Mutations in a minibinder against a Vibrio rotiferianus GGDEF domain

The starting design was a 73-residue minibinder that lay against its target, a GGDEF domain-containing protein from Vibrio rotiferianus, through an N-terminal loop and its first and third helices. All structures and effects on binding described here came from computational prediction, and none was measured.

Target sequence: MRNQASSMITGIDDFKAINDTYGHSAGDAILKEFAIRVKGHTRNTDIFSRFGGEEFILLIPNTFLATANKKAQKILQSISMEPFVIDGKVINVTSSIGVAEGNFNDNFNLDALISNADKALYSAKMNGKNRVEVYKL

Starting binder sequence: MNRIEFLDKEELEARFEEIFRLIDEADGEDISDEERERVEEIREAAENIDDVDSMEILENLFFLVMLAERLAE

This is the structural model for those sequences.
Amino acid sequence: MRNQASSMITGIDDFKAINDTYGHSAGDAILKEFAIRVKGHTRNTDIFSRFGGEEFILLIPNTFLATANKKAQKILQSISMEPFVIDGKVINVTSSIGVAEGNFNDNFNLDALISNADKALYSAKMNGKNRVEVYKL
Amino acid sequence: MNRIEFLDKEELEARFEEIFRLIDEADGEDISDEERERVEEIREAAENIDDVDSMEILENLFFLVMLAERLAE
């Protein structure tokens, strides 16, 4: 029996620049394809939703931080190494990902699990983007 | 937290229905009275999902998934 859960928040790097260069219609298509790719790395038990304009959150039940980090690295590579083809145009996209872990017990705080991943995401963007950062307790 | 947005309402509703089915099939003996009461509260909220805050939906779904995973062990 496991009480661990992990979270990750992932966002498209430089999304405003993508919209400015290719238009908002292309940006919307990129968001849709980004979501499809992230969801493709999820299990049926994972919880996936949008988290703001160009960010998505994944809650990963019964998953230690190390395993969540490996999943985040696979997502990162899927986004960066497989180009986005929108209306025949090849668009290179990268992502930044923040990862956190929590213990699902009587004192469990989902807000903290989400907030910690969000803080790690901020660090990933500050440290050069196109990377995974793990929230350190 | 109003940043949470579920992209497909039908998928969300089907997800709740499947998890409730899994919990109901677990015979209930491994579920505490407190857990059972919360499951019923979540079931009632899910009947009117459009009236439920998106963060509360996330919290409810997360609780049910964690419970269902434990019962399946």

The binder's loop, from Arg3 to Leu7, ran along the target's strand at Ser49 to Phe51, with Arg3 forming salt bridges to target Glu55 and Asp118. From the first helix, Glu11 paired with target Lys39, and Arg15 hydrogen-bonded to the target backbone from Asn44 to Asp46. The third helix covered a hydrophobic patch that included target Ile47, Leu59, Pro61, Phe104 and Leu110. Each candidate was made from, and compared with, the best design so far, called the incumbent.

The first candidate had asparagine in place of Phe62 and tryptophan in place of Glu73. Predicted binding was much weaker. Phe62 had sat among target Ala5, Ile47, Leu59, Phe104 and Phe108, whereas Glu73 had only grazed the target. A small polar amide probably suited that oily pocket poorly, but the variant could not be placed reliably, so its contacts were unknown.

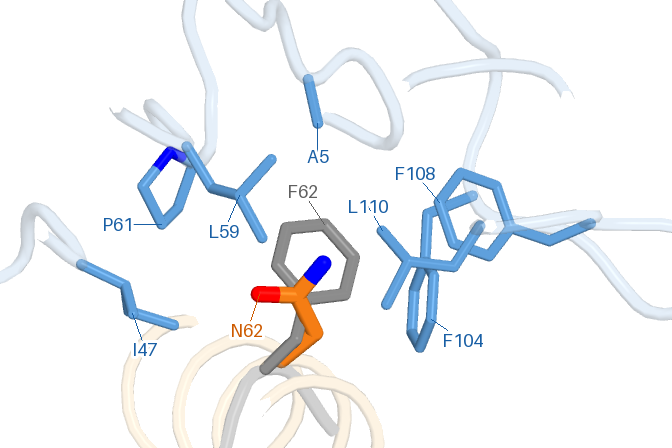
Asparagine (new, orange) in place of Phe62 (old, gray), laid onto the earlier pose, with target residues including Ile47, Leu59 and Phe104 in blue. In every panel, a dashed line is a polar contact in that particular model; the text goes by what most predictions agree on, which may be fewer bonds.

With valine in place of Arg3 and serine in place of Val65, the modelled interface deteriorated sharply. Valine gave up arginine's salt bridges, its contact with target Phe51 and its backbone hydrogen bond to target Gly52. Ser65 bonded to the backbone of target Thr45 but no longer reached target Ile47. Either loss could have mattered.

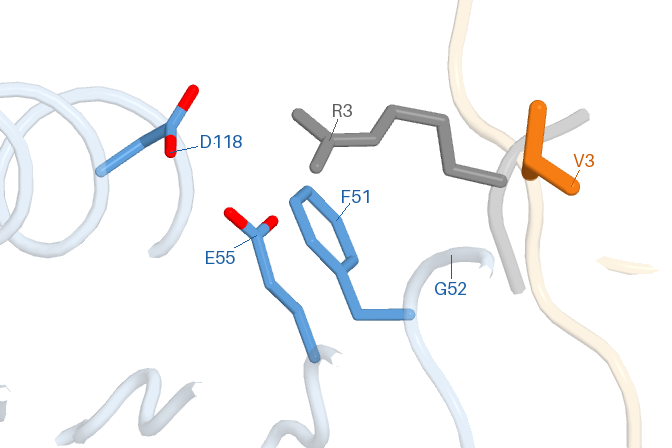
Valine in place of Arg3, with target Phe51, Gly52, Glu55 and Asp118.

Tryptophan in place of Ile4, together with asparagine in place of Val65, was predicted to destabilize the complex greatly. Ile4 had rested on target Phe51, and Val65 on target Thr45, Ile47 and Pro61. No dependable binding geometry emerged, so excess bulk in the loop and an amide on the hydrophobic face remained only possible explanations.

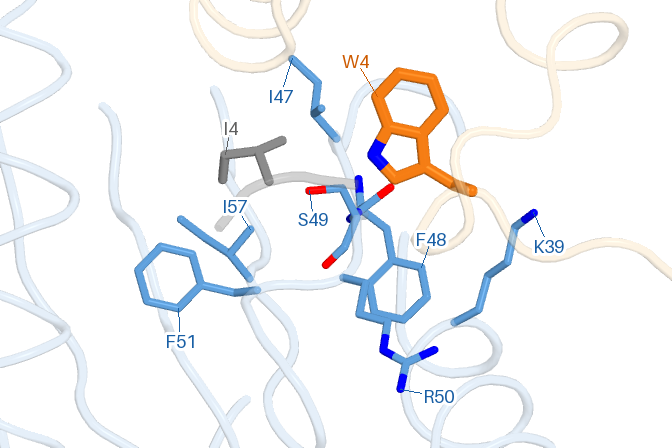
Tryptophan in place of Ile4, laid onto the earlier pose, near target Ser49, Arg50 and Phe51.

The next candidate carried threonine in place of Arg3, methionine in place of Leu7, isoleucine in place of Glu11 and aspartate in place of Glu69. Predicted affinity decreased steeply. The salt bridges from binder positions 3 and 11 disappeared, and Met7 lost leucine's contact with target Arg50. Asp69 still bonded to target Asn62 but left target Thr45. With so many losses, no single mutation could be blamed.

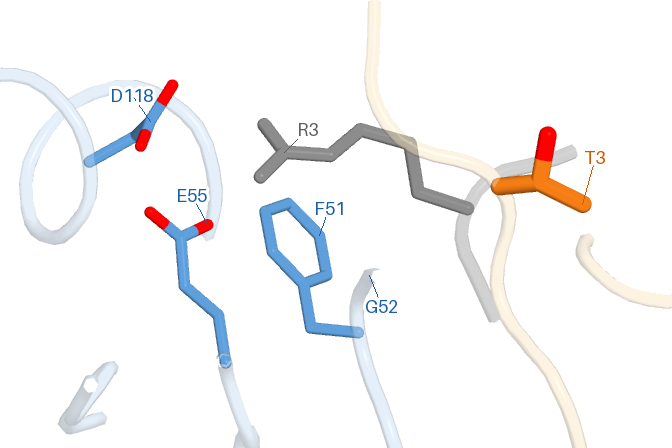
Threonine in place of Arg3, with target Phe51, Gly52, Glu55 and Asp118.

Valine in place of Leu58 and valine in place of Glu69 made predicted binding weaker. Leu58 had reached target Leu59 and Leu110, which the shorter valine merely brushed. Val69 touched target Asn62 but had no side-chain group to hydrogen-bond with it. Both reach and polar pairing may have counted.

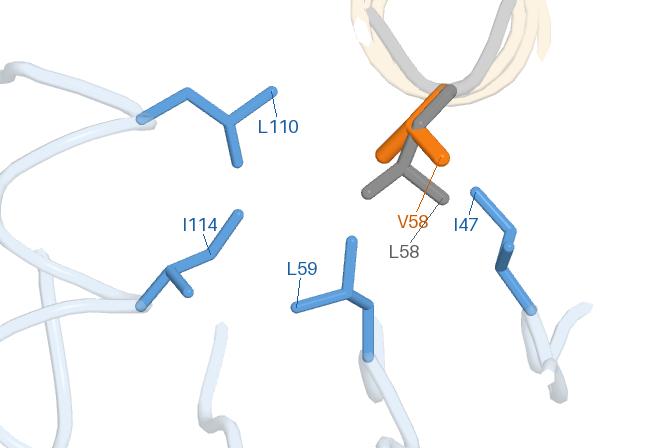
Valine in place of Leu58, with target Ile47, Leu59, Leu110 and Ile114.

With proline in place of Glu11 and arginine in place of Met55, the modelled interface improved. Met55 had lain against target Leu110, Asp111 and Ile114; arginine instead formed a salt bridge with Asp111, plausibly a better use of that acidic neighbor. Pro11 lost the pairing with target Lys39, and the loop's contacts changed. Binder Arg3 let go of target Phe51, Gly52 and Glu55, while Glu5 gained a salt bridge to target Arg50 and Leu7 bonded to the backbone of target Lys39 and Phe48. Both mutations entered the incumbent.

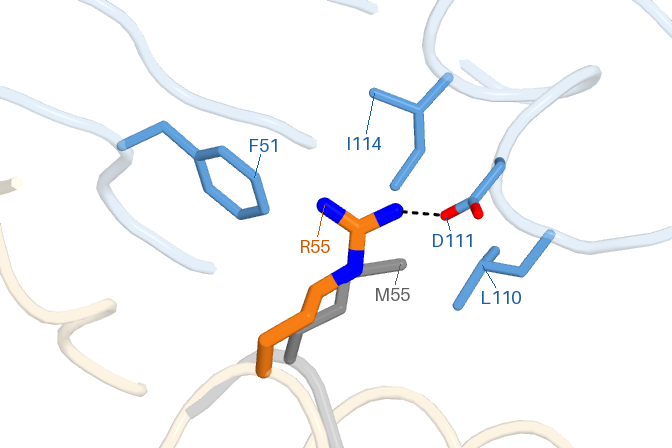
Arginine in place of Met55, with target Leu110, Asp111 and Ile114.

Leucine in place of Glu5, with methionine in place of Leu61, left predicted binding far weaker. Glu5 had held target Arg50 by both a salt bridge and a backbone hydrogen bond. Leucine kept neither, and the neighboring Ile4 and Leu7 lost contacts too. Because Met61 still lay against target Ile47, the loosened loop was the likelier cause.

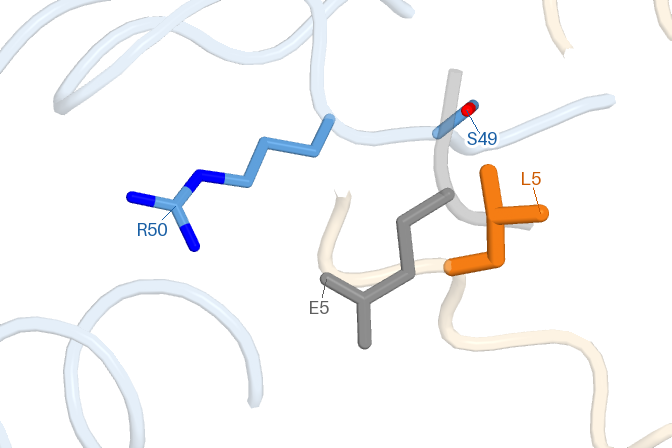
Leucine in place of Glu5, with target Ser49 and Arg50.

Another candidate combined glutamate in place of Pro11, leucine in place of Phe62, serine in place of Glu69 and glutamine in place of Glu73. Predicted affinity increased. Glu11 recovered its salt bridge to target Lys39. Leu62 kept the pocket hydrophobic, exchanging contacts with target Ala5 and Leu110 for Pro61 and Phe108. Ser69 hydrogen-bonded to target Asn62, and Gln73 to target Arg2. In the loop, Arg3 regained target Gly52, while Glu5 and Leu7 shed their recent gains. The credit could not be divided, and all four mutations joined Arg55 in the incumbent.

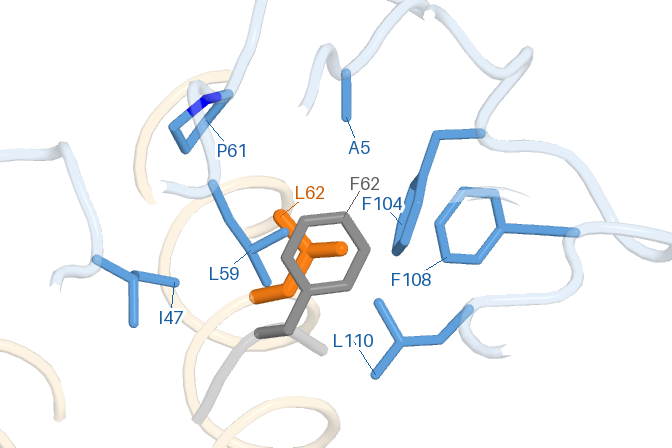
Leucine in place of Phe62, with target Ile47, Leu59, Pro61, Phe104 and Phe108.

Aspartate in place of Arg3 and histidine in place of Arg15 were predicted to destabilize the complex. Asp3 kept the backbone bond to target Gly52, but an acid could not pair with target Glu55 and Asp118. His15 reached only the backbone of target Asn44, where arginine had also bonded to Thr45 and Asp46. Both sites seemed to suit a long, positively charged hydrogen-bond donor.

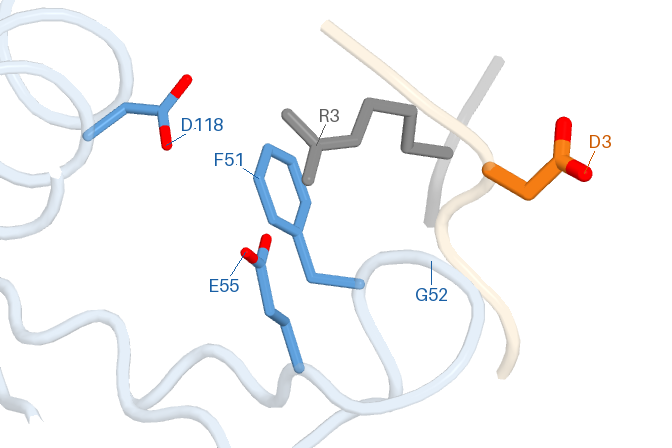
Aspartate in place of Arg3, with target Phe51, Gly52, Glu55 and Asp118.

Given glutamate in place of Leu7 and valine in place of Leu61, the modelled interface deteriorated. Glu7 turned leucine's contact with target Arg50 into a salt bridge, and Val61 still met target Ile47. These contacts did not explain the decline, though they showed that an added charge pair was no guarantee of a better prediction.

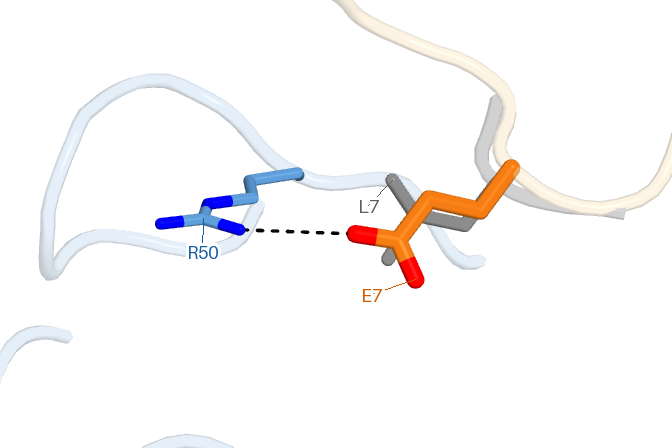
Glutamate in place of Leu7, with target Arg50.

Predicted binding became much weaker with glycine in place of Arg15 and isoleucine in place of Leu62. Glycine had no side chain to bond with the target backbone at Asn44 to Asp46. Isoleucine, although an isomer of leucine, retained only target Phe108 from the pocket. Its branch close to the backbone may have been the wrong shape for the site.

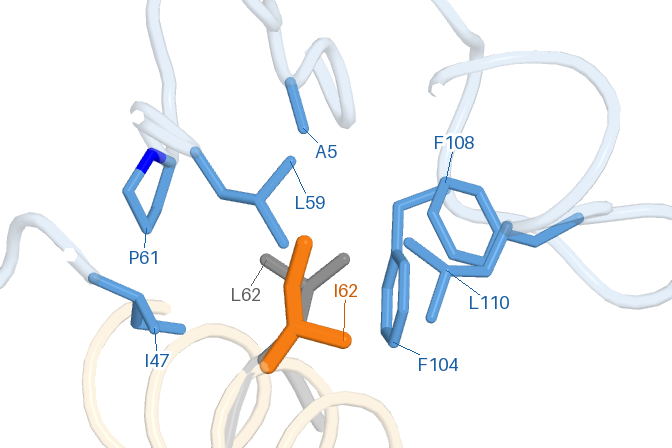
Isoleucine in place of Leu62, with target Ile47, Leu59, Pro61, Phe104 and Phe108.

A further candidate had lysine in place of Ile4, methionine in place of Glu59, leucine in place of Phe63 and tryptophan in place of Met66. Predicted affinity decreased greatly. Trp66 extended to target Met1 and Arg2, Met59 added target Phe108, and Leu63 stayed on target Phe104. However, the binder shifted, Lys4 slipped from target Phe51, and the loop lost its backbone bonds to target Arg50 and Gly52. The extra helix contacts apparently did not compensate.

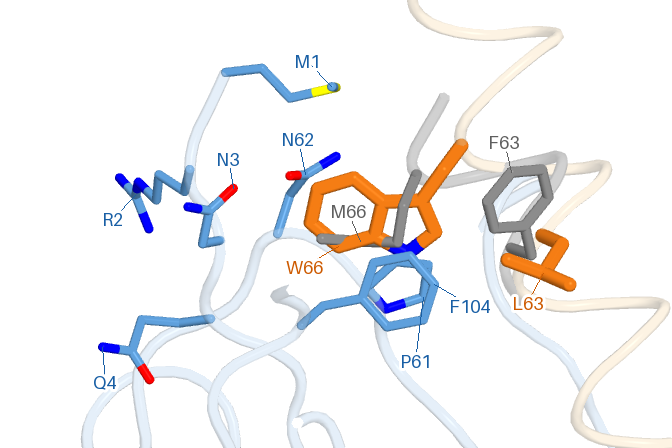
Tryptophan in place of Met66 and leucine in place of Phe63, with target Met1, Arg2, Asn3, Pro61, Asn62 and Phe104.

Arginine in place of Leu58 and proline in place of Glu59 were predicted to destabilize the complex severely. The original residues had touched target Leu59 and Leu110, respectively, and the variant's position was too uncertain to read new contacts. A charge facing the hydrophobic patch and a proline interrupting the helix's hydrogen bonds were both plausible causes.

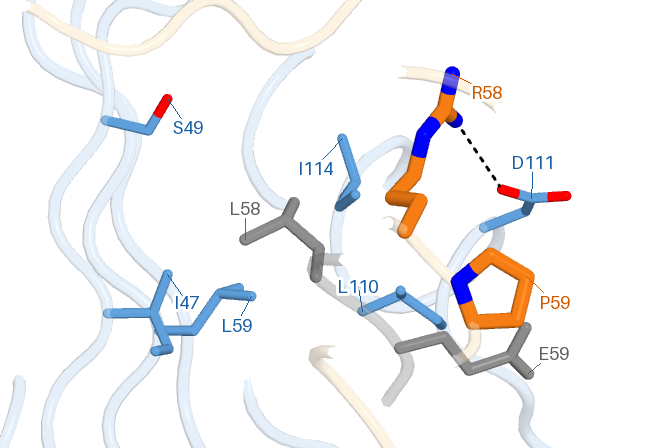
Arginine in place of Leu58 and proline in place of Glu59, with target Ile47, Leu59 and Leu110.

With leucine in place of Arg3, valine in place of Ile4, valine in place of Leu58 and isoleucine in place of Val65, the modelled interface deteriorated badly. Leu3 lost the salt bridges and bonded at target Ser49, Val4 left target Phe51, and binder Glu5 and Leu7 released target Arg50. Val58 moved from target Leu59 to Ile47, which Ile65 also reached. The loop appeared to have slid out of register.

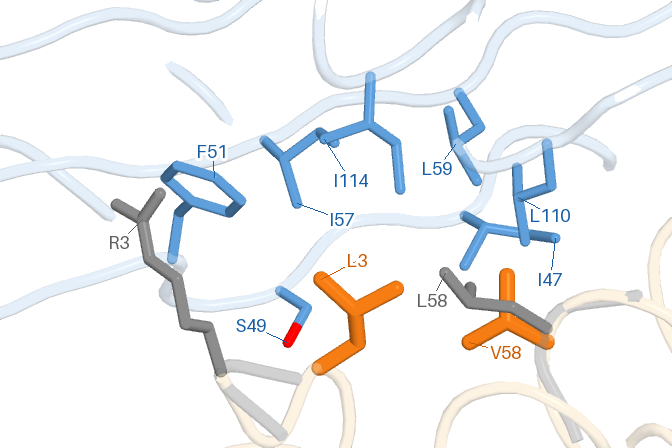
Leucine in place of Arg3 and valine in place of Leu58, with the old binder laid onto the new pose, near target Ile47, Ser49, Phe51 and Leu59.

Aspartate in place of Glu59, paired with methionine in place of Ser69, gave weaker predicted binding. Asp59 still touched target Leu110. Met69 lay against target Thr45 and Asn62 without serine's hydrogen bond, and binder Leu62 and Phe63 both lost target Phe104. The longer side chain may have disturbed the seating of the helix.

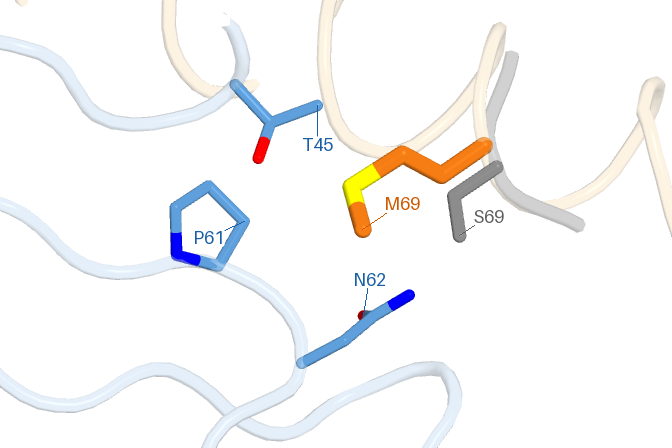
Methionine in place of Ser69, with target Thr45, Pro61 and Asn62.

Predicted affinity decreased sharply with methionine in place of Phe6 and arginine in place of Glu11. Met6 sat at target Gly52, whereas phenylalanine had covered Ser49, and the loop's backbone bonds to target Arg50 and Gly52 broke. Arg11 found no lasting partner. Since Pro11 had also lacked one in an earlier incumbent, the displaced loop or repulsion from target Lys39 seemed likelier causes than the missing salt bridge alone.

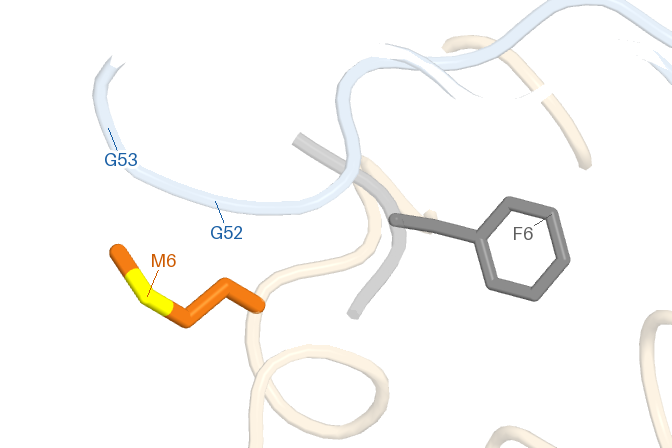
Methionine in place of Phe6, with the old binder laid onto the new pose, near target Gly52 and Gly53.

Methionine in place of Leu58 and threonine in place of Val65 made predicted binding stronger. Where leucine had touched target Leu59, the longer, flexible methionine also reached Ile47 and Ile57. Threonine, similar in shape to valine, preserved the contacts with target Thr45 and Pro61. Fuller hydrophobic coverage by Met58 was the apparent gain, although it was not tested alone. Both mutations were kept.

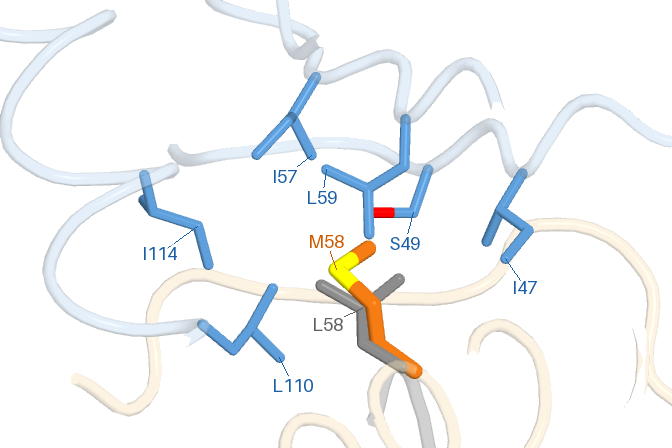
Methionine in place of Leu58, with target Ile47, Ile57 and Leu59.

That candidate was the best overall, with a confidently modelled interface and far stronger predicted binding than the start. It differed from the start at Arg55, Met58, Leu62, Thr65, Ser69 and Gln73.

Final binder sequence: MNRIEFLDKEELEARFEEIFRLIDEADGEDISDEERERVEEIREAAENIDDVDSREIMENLLFLTMLASRLAQ

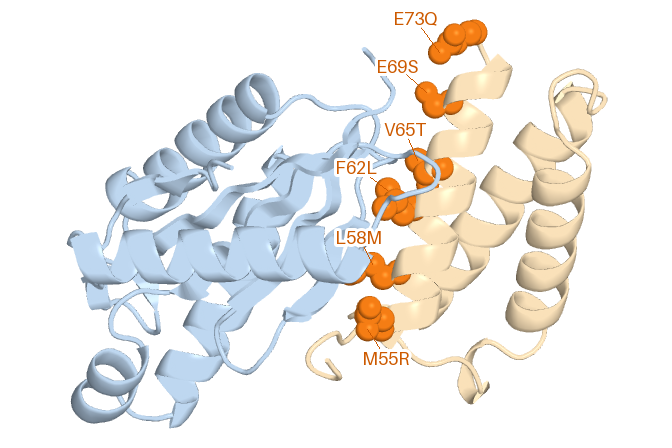
The final complex, with the target pale blue, the binder pale orange and side chains that differ from the start as orange spheres.

Because mutations always came in groups, the preferences at individual positions were inferences. The predictions favored a binder loop held along target Ser49 to Gly52, with Arg3 facing target Glu55 and Asp118, Glu5 bonded to the strand, and hydrophobic residues at binder positions 4, 6 and 7. They also favored Arg15 against the target backbone at Asn44 to Asp46 and Arg55 beside target Asp111. Glu11 suited target Lys39 but appeared less essential.

On the third helix, the predictions favored flexible hydrophobic side chains, Met58 and Leu62, over the target's Ile47 and Leu59 patch, supported by binder Leu61, Phe63 and Met66. A compact threonine or valine suited binder position 65, and a small hydrogen-bonding residue at 69 suited target Asn62. They argued against replacing Arg3 or Arg15, putting valine or a charge at binder position 58, asparagine or isoleucine at 62, or proline within that helix, and against adding contacts at the expense of the loop's hold on the strand.